# Fitting a minibinder to the glucose-specific EIIA protein

This site poses a problem of mixed chemistry: oily leucine and phenylalanine side chains lie beside acidic and hydroxyl groups, and a binder must cover the first kind while accommodating the rest. The target is the PTS system glucose-specific EIIA component from Enterobacterales. All structures and binding outcomes here are computed, and none is measured.

Target sequence: MTVAPASANDILAPMSGSVIALEQVPDSTFASGLLGKGVAIIPAVGQVIAPFPGEVASLFQTKHAIGLQSDSGIELLIHVGIDTVKLDGVPFTAHVKEGDRVQAGDLLIEFDRQAILDAGYDLATPIIISNSDDYREIDTVASSTVEAGQPLLSVSH

Starting binder, 81 residues: MSEEIKKALRRFRKKYSGNRLFSNIYKRAEQEDDPEKLYLLLKGALSFAKDNPRAFPDKEDIKILEKLKKAVEEYIKKQNQ

Backbone model:
């Protein structure tokens, strides 16, 4: 896996897949931007990697979602799939815990894509800057597909 | 929409200020005047709180969030009648 050189303002793709607008996620709270601005990825691979150097701020109990804080102050929520909390953590394995330091490219969460699909759940994965109000602009720098570790989002003050 | 709801959200923002995901949600909810959007924020806050017991250990606060969400939902229903 190749990790692109990161600047303090970069958010690398935490998963490989199709990039869709956050407004296309089938969950009104995510799609409305109320939790922050960002995009979603429909994952092609069952892995979530760290998008920047930082810390694990929150690891949800069922391990389907993780909150990160970058060394530059970006607060990011990665929420694997929609309503996937209802799977009670079964398809998810965490490789980190709350408080851990991470480097870009570090494996955070593995998940069984097919098990989630077989259970009838959508894989669309919101990637949300929860402190979006701290930034003047948030740009999507990826095209319609992305490989994990390549540029996804950039923030500007 | 109710000053009591805003007071509760202000208290939650202060109480959970050490968890930036929760404090950001409560801050946005405190400032939200559209009841449909407020409902969505409360729904998200409740879901996240239930799945983060270390960050949100007080079970009475979960009950308060449930009551706030229901109150906003009932307000929306009355507006639509």
């Amino acid at each position: 896996m190749t990790v692109a050189p990161a600047s303090a303002n970069d958010i690398l793709a935490p998963m490989s897949g199709s990039v869709i607008a956050l407004e296309q996620v089938p969950d009104s709270t995510f799609a409305s931007g109320l939790l922050g601005k960002g995009v979603a990825i429909i994952p092609a691979v069952g892995q979530v990697i760290a998008p920047f150097p930082g810390e694990v701020a929150s690891l949800f109990q069922t391990k389907h979602a993780i909150g990160l804080q970058s060394d530059s102050g970006i607060e990011l929520l990665i929420h694997v799939g929609i309503d996937t909390v209802k799977l009670d953590g079964v398809p998810f394995t965490a490789h980190v815990k709350e408080g851990d330091r991470v480097q870009a490219g570090d494996l955070l969460i593995e998940f069984d894509r097919q098990a989630i699909l077989d259970a009838g759940y959508d894989l669309a994965t919101p990637i949300i800057i929860s402190n979006s109000d701290d930034y003047r602009e948030i740009d999507t720098v990826a095209s319609s597909t992305v490989e994990a570790g390549q540029p996804l989002l950039s923030v500007s003050h | 929409m109710s000053e009591e709801i805003k007071k509760a959200l202000r208290r939650f923002r202060k109480k959970y200020s050490g968890n930036r995901l929760f404090s950001n949600i409560y801050k946005r909810a405190e400032q939200e005047d559209d009841p449909e959007k407020l409902y969505l924020l409360l729904k998200g806050a409740l879901s996240f709180a239930k799945d983060n017991p270390r960050a949100f250990p007080d079970k009475e606060d979960i009950k308060i969030l449930e009551k706030l969400k229901k109150a906003v939902e009932e307000y929306i229903k009355k507006q639509n009648q």

Every swap is in the binder. Each mutant is compared with the parent, the best design so far, which changes only when a mutant ranks higher.

## Mutant 1

Q: What does L40F+F48L do to helix 3?

A: The mutant ranks far lower, and the model cannot place it reliably. In the parent, L40 lies against target S28, T29 and L34, while F48 covers target F30, L35, F60 and L77. Either the bulkier residue at 40 or the smaller one at 48 may spoil the fit.

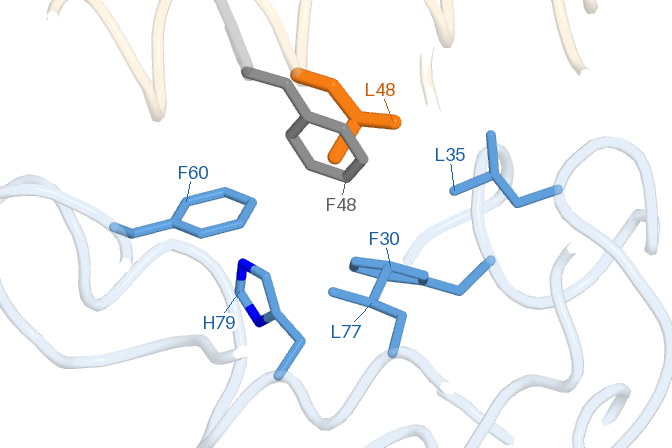
F48L near target F30, L35, F60 and L77, with the old side chain gray, the new one orange and target residues blue. Only one of the repeated predictions is pictured each time, with dashes for its possible hydrogen bonds; the text counts only contacts that most of the models share.

## Mutant 2

Q: How does N24S+L41E+D51G fare?

A: It underperforms badly in silico, with no dependable pose. The parent's N24 hydrogen-bonds to target E75 and S130, and its D51 to target Q61 and T62. Shortening both may sacrifice bonds, while L41E puts a charge beside oily target L34.

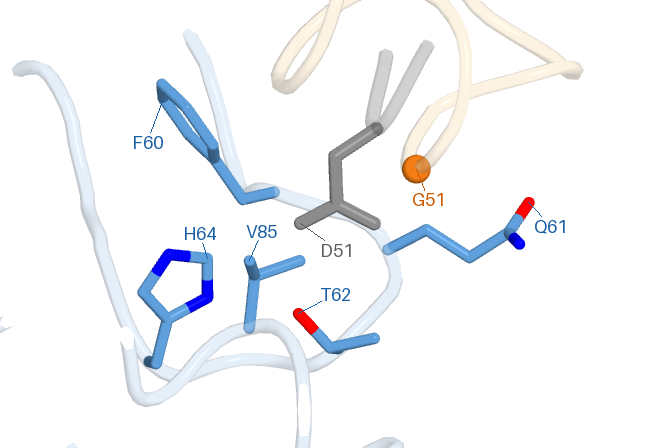
D51G, laid onto the parent's pose, near target F60, Q61 and T62.

## Mutant 3

Q: What follows from adding two rings with L40Y+D51F?

A: The change is computed to be strongly unfavorable, leaving the docking uncertain. Phenylalanine cannot reproduce the side-chain hydrogen bonding of D51 to target T62, and tyrosine may crowd the space beside target T29.

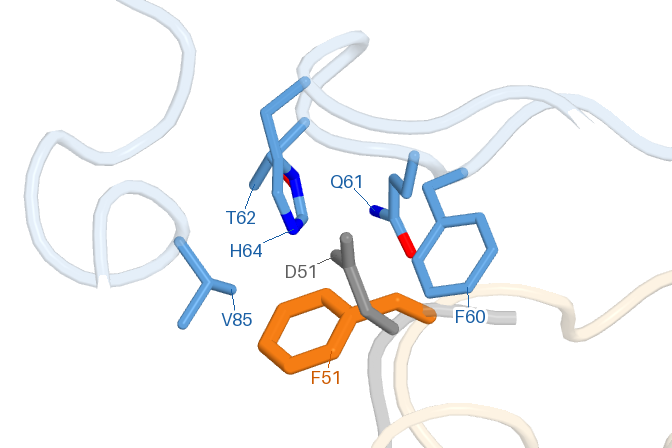
D51F near target Q61, T62 and H64.

## Mutant 4

Q: Where does N19S+R28K+F48Y rank?

A: Far lower, and no trustworthy complex emerges. All three swaps look mild, and the parent's N19 only grazes target S58. However, lysine may not reproduce the bonds from R28 to target D133 and the L34 backbone, and F48Y brings a hydroxyl into an oily patch.

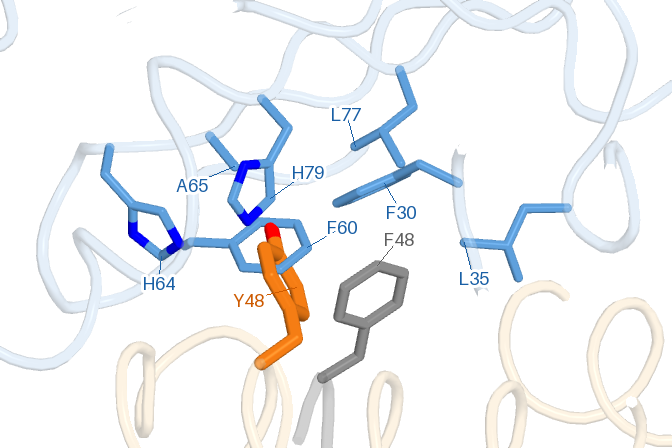
F48Y, laid onto the parent's pose, near target L35, F60 and L77.

## Mutant 5

Q: How does helix 2 respond to L21M+R28Y?

A: The mutant is predicted to bind much more weakly, with no settled orientation. Methionine replaces the branched leucine resting on target F60, and tyrosine removes the charge that pairs with target D133. Either swap could be responsible.

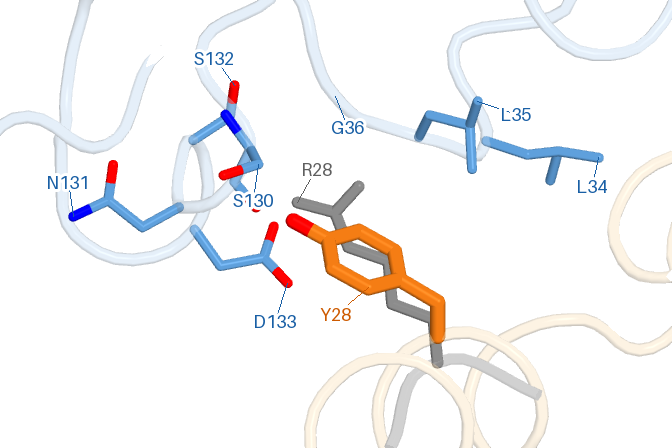
R28Y, laid onto the parent's pose, near target L34 and D133.

## Mutant 6

Q: What is the effect of R20Y+L40G?

A: It is computed to be highly unfavorable, and the binder's placement becomes unclear. Glycine has no side chain to cover target S28, T29 and L34, and it tends to loosen helices. Tyrosine, meanwhile, replaces a flexible, positive side chain beside target E75.

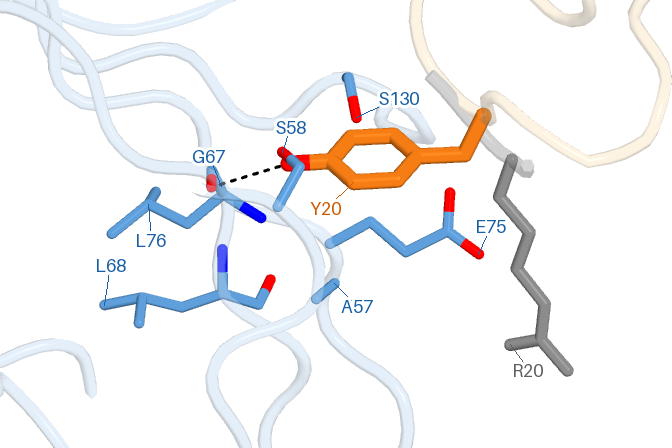
R20Y near target S58, E75 and S130.

## Mutant 7

Q: How does L21Y+R28W+F48Q compare with the parent?

A: It ranks far lower and yields no credible pose. The parent's L21 and F48 both meet target F60, so enlarging one and making the other polar may disrupt a shared cluster. Tryptophan also gives up the salt bridge from R28 to target D133.

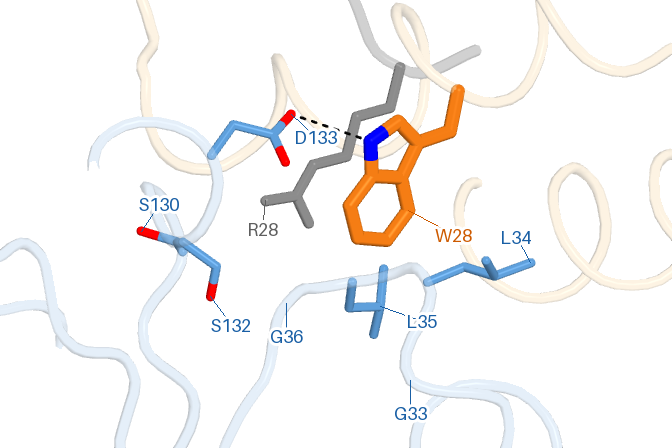
R28W near target L34, L35 and D133.

## Mutant 8

Q: What happens when I25A+N52G trims two side chains?

A: The mutant underperforms in silico. The shortened residues hardly reach their respective partners, target L35 and F60, and the binder shifts. P53 gains contact with target F60, but F48 loses it and L40 leaves target L34, suggesting that small gaps can unsettle neighboring contacts.

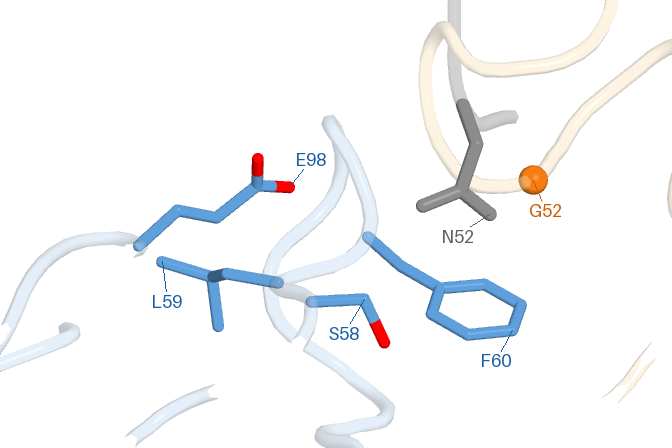
N52G near target S58 and F60.

## Mutant 9

Q: What does the model make of N24H+P53L?

A: The pair is computed to be unfavorable. H24 keeps the hydrogen bond to target E75 and meets target N131, but loses the bond to target S130. L53 only brushes target Q61, and D51 loses some contacts with target Q61 and T62. Proline's rigidity may help position that neighbor.

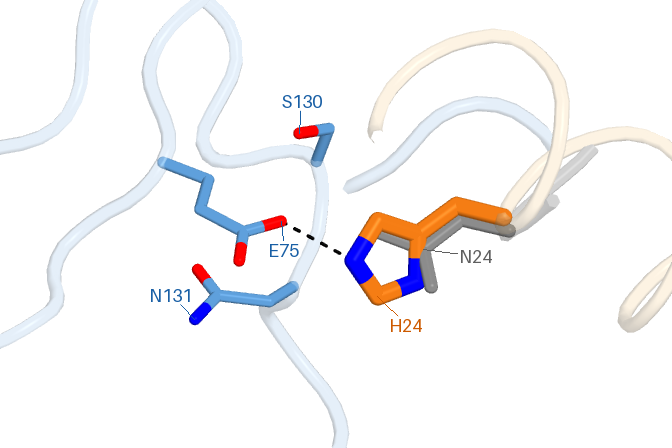
N24H near target E75, S130 and N131.

## Mutant 10

Q: How does N24Y+D51Q+N52L fare?

A: It outperforms the parent in silico and takes its place. Y24 trades its predecessor's hydrogen bonds for packing against target S130. Q51 keeps the bonds to target Q61 and T62, adds another to the Q61 backbone and reaches target H64. Loop residue L52 covers target S58 as well as F60. Longer reach and broader packing plausibly help, though no swap is tested alone.

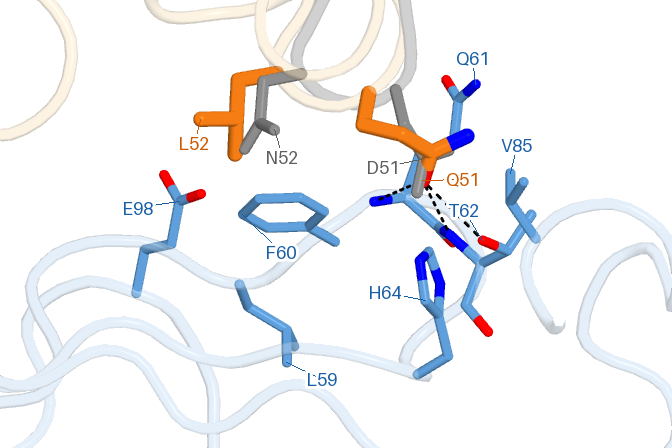
D51Q and N52L near target F60, Q61, T62 and H64.

## Mutant 11

Q: What follows from R20N+L41M?

A: Predicted binding is weaker. The short N20 scarcely reaches target E75, and although M41 still meets target L34, L40 loses its packing on target T29. Gains elsewhere, including a salt bridge from R54 to target E98, apparently do not compensate.

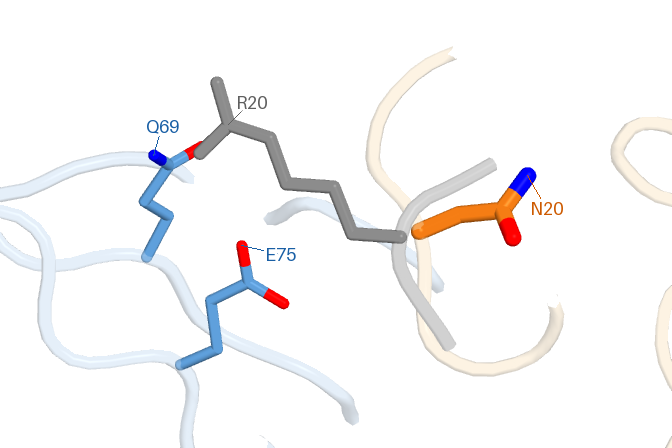
R20N near target Q69 and E75.

## Mutant 12

Q: Where does R28W+L41F rank?

A: Far below the parent, without a reliable docked structure. R28 now makes only slight contact with target L34, so its lost contacts explain little. Two large rings beside that target leucine may be too much bulk.

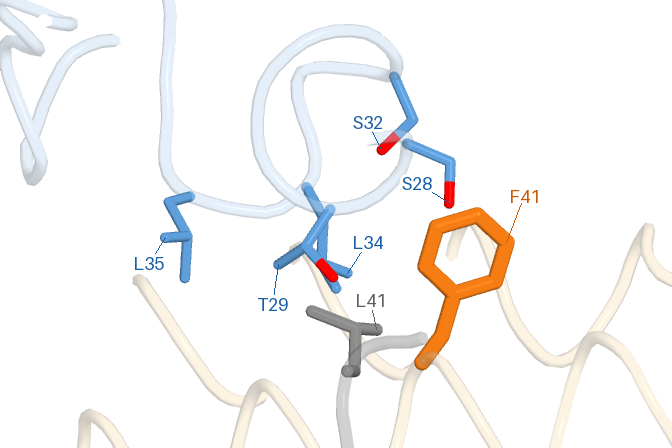
L41F near target T29, L34 and L35.

## Mutant 13

Q: What does shortening two residues with F48L+Q51N do?

A: The mutant is predicted to bind far more weakly, and its pose is unresolved. Leucine offers less surface to target L35, F60 and L77. Asparagine keeps the amide but may not reach all the partners of Q51, such as target H64.

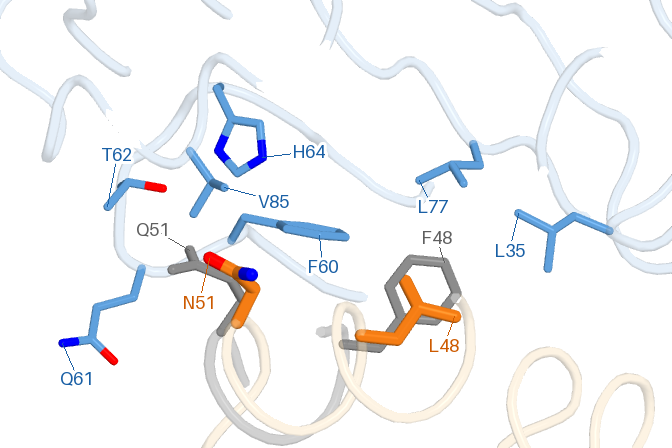
F48L and Q51N near target F60, T62, H64 and L77.

## Mutant 14

Q: How does I25F+F48M+R54H compare?

A: It underperforms by a wide margin in silico. F25 still meets target L35, but M48 retains only target F60, and L40 lets go of target S28 and T29. H54 loses a marginal contact with target E98. Every replacement of F48 has now accompanied a large drop, suggesting that its ring matters, though other swaps were always present.

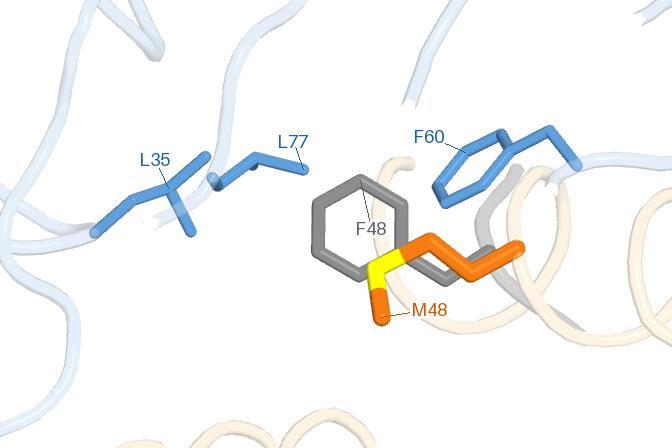
F48M near target L35, F60 and L77.

## Mutant 15

Q: What is the effect of N19L+Y24F+K37A?

A: The mutant ranks lower. F24 and A37 still meet target S130 and L34, respectively, while loop residue L19 has no lasting contact. L21 slips off target F60, which may matter, and L40 loses its backbone hydrogen bond to target T29. The contacts do not single out a swap.

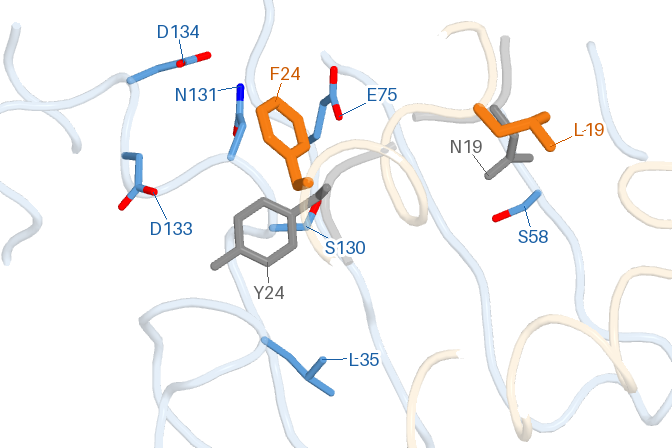
Y24F and N19L near target S58, E75 and S130.

## Mutant 16

Q: What does the model make of Y26F+G44A?

A: The pair is computed to be favorable, and this mutant becomes the parent. Alanine's methyl group reaches target L35, where glycine had no steady contact, and may also stabilize helix 3. Position 26 stays off the interface, though it could affect folding. L40 again loses its backbone bond to target T29, so that bond seems dispensable.

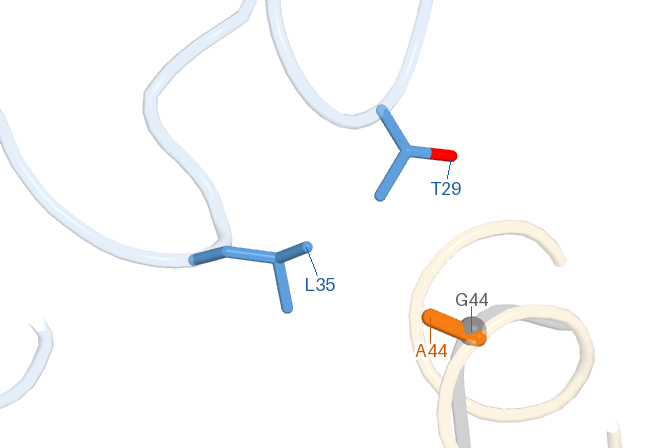
G44A near target T29 and L35.

## Mutant 17

Q: How does L21R+K37Q+R54M fare?

A: Much weaker binding is predicted. R21 leaves target F60 to meet target S58 and hydrogen-bond to the target's A57 backbone. Y24 comes off target S130, and F48 off target L77. Q37 keeps target L34, while M54 loses a faint contact. The new bond seems a poor exchange for oily packing.

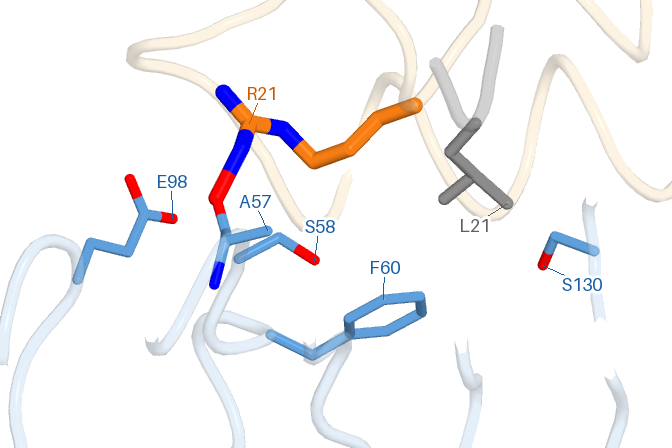
L21R near target A57, S58 and F60.

## Mutant 18

Q: What does I76V+K78R do in helix 4?

A: It ranks about level, so the parent stays. Both swaps are conservative, and neither position steadily touches the target before or after.

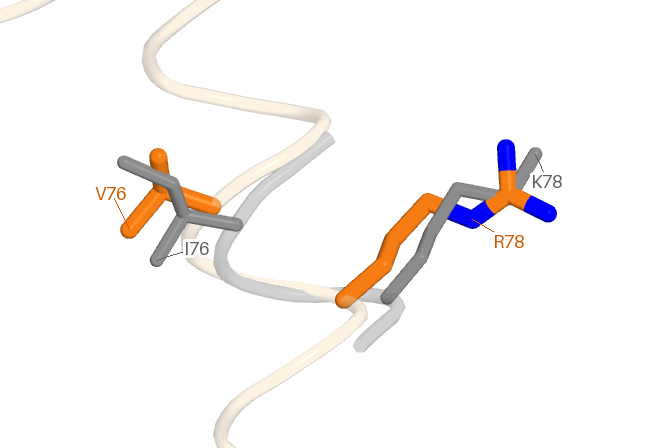
I76V and K78R, with no target residue close enough to draw.

## Mutant 19

Q: What follows from R20K+F22L?

A: The mutant is predicted to bind more tightly and becomes the parent. K20 still lies against target E75, without arginine's salt bridges to target E75 and D134. L22 stays off the interface. Elsewhere, N19 gains a hydrogen bond to target S58, L21 reaches target L77, and Y24 meets target E75. Helix 2 may sit more snugly, through either swap or both.

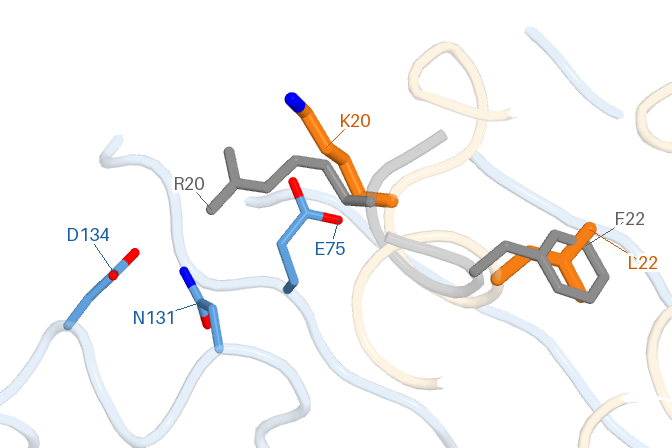
R20K and F22L near target E75, N131 and D134.

## What this target wants

Mutant 19 is the best design overall, ranking far higher than the start with a confidently modelled interface. It carries R20K+F22L+N24Y+Y26F+G44A+D51Q+N52L.

Final binder: MSEEIKKALRRFRKKYSGNKLLSYIFKRAEQEDDPEKLYLLLKAALSFAKQLPRAFPDKEDIKILEKLKKAVEEYIKKQNQ

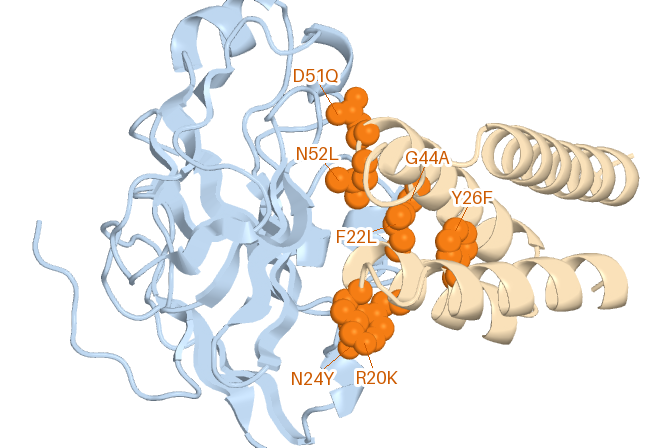
The whole final complex, with the target pale blue, the binder pale orange and side chains that differ from the start as orange spheres.

The predictions favor a closely fitted oily center. Binder F48 spans target L35, F60 and L77, supported by L21, I25, the small A44 and loop residue L52. Binder L40 and L41, along with K37, cover target L34, and L40 extends to target S28 and T29.

At the polar edges, they favor glutamine at binder position 51 for hydrogen bonds to target Q61 and T62, with proline at 53. They also favor binder N19 beside target S58, and the long K20 and aromatic Y24 beside target E75. Salt bridges there appear optional.

Because every mutant combines swaps, these preferences are inferences. The predictions argue against replacing F48, trimming oily contacts to leave gaps, placing charges at binder positions 21 or 41, and adding rings at binder positions 28, 40 or 41.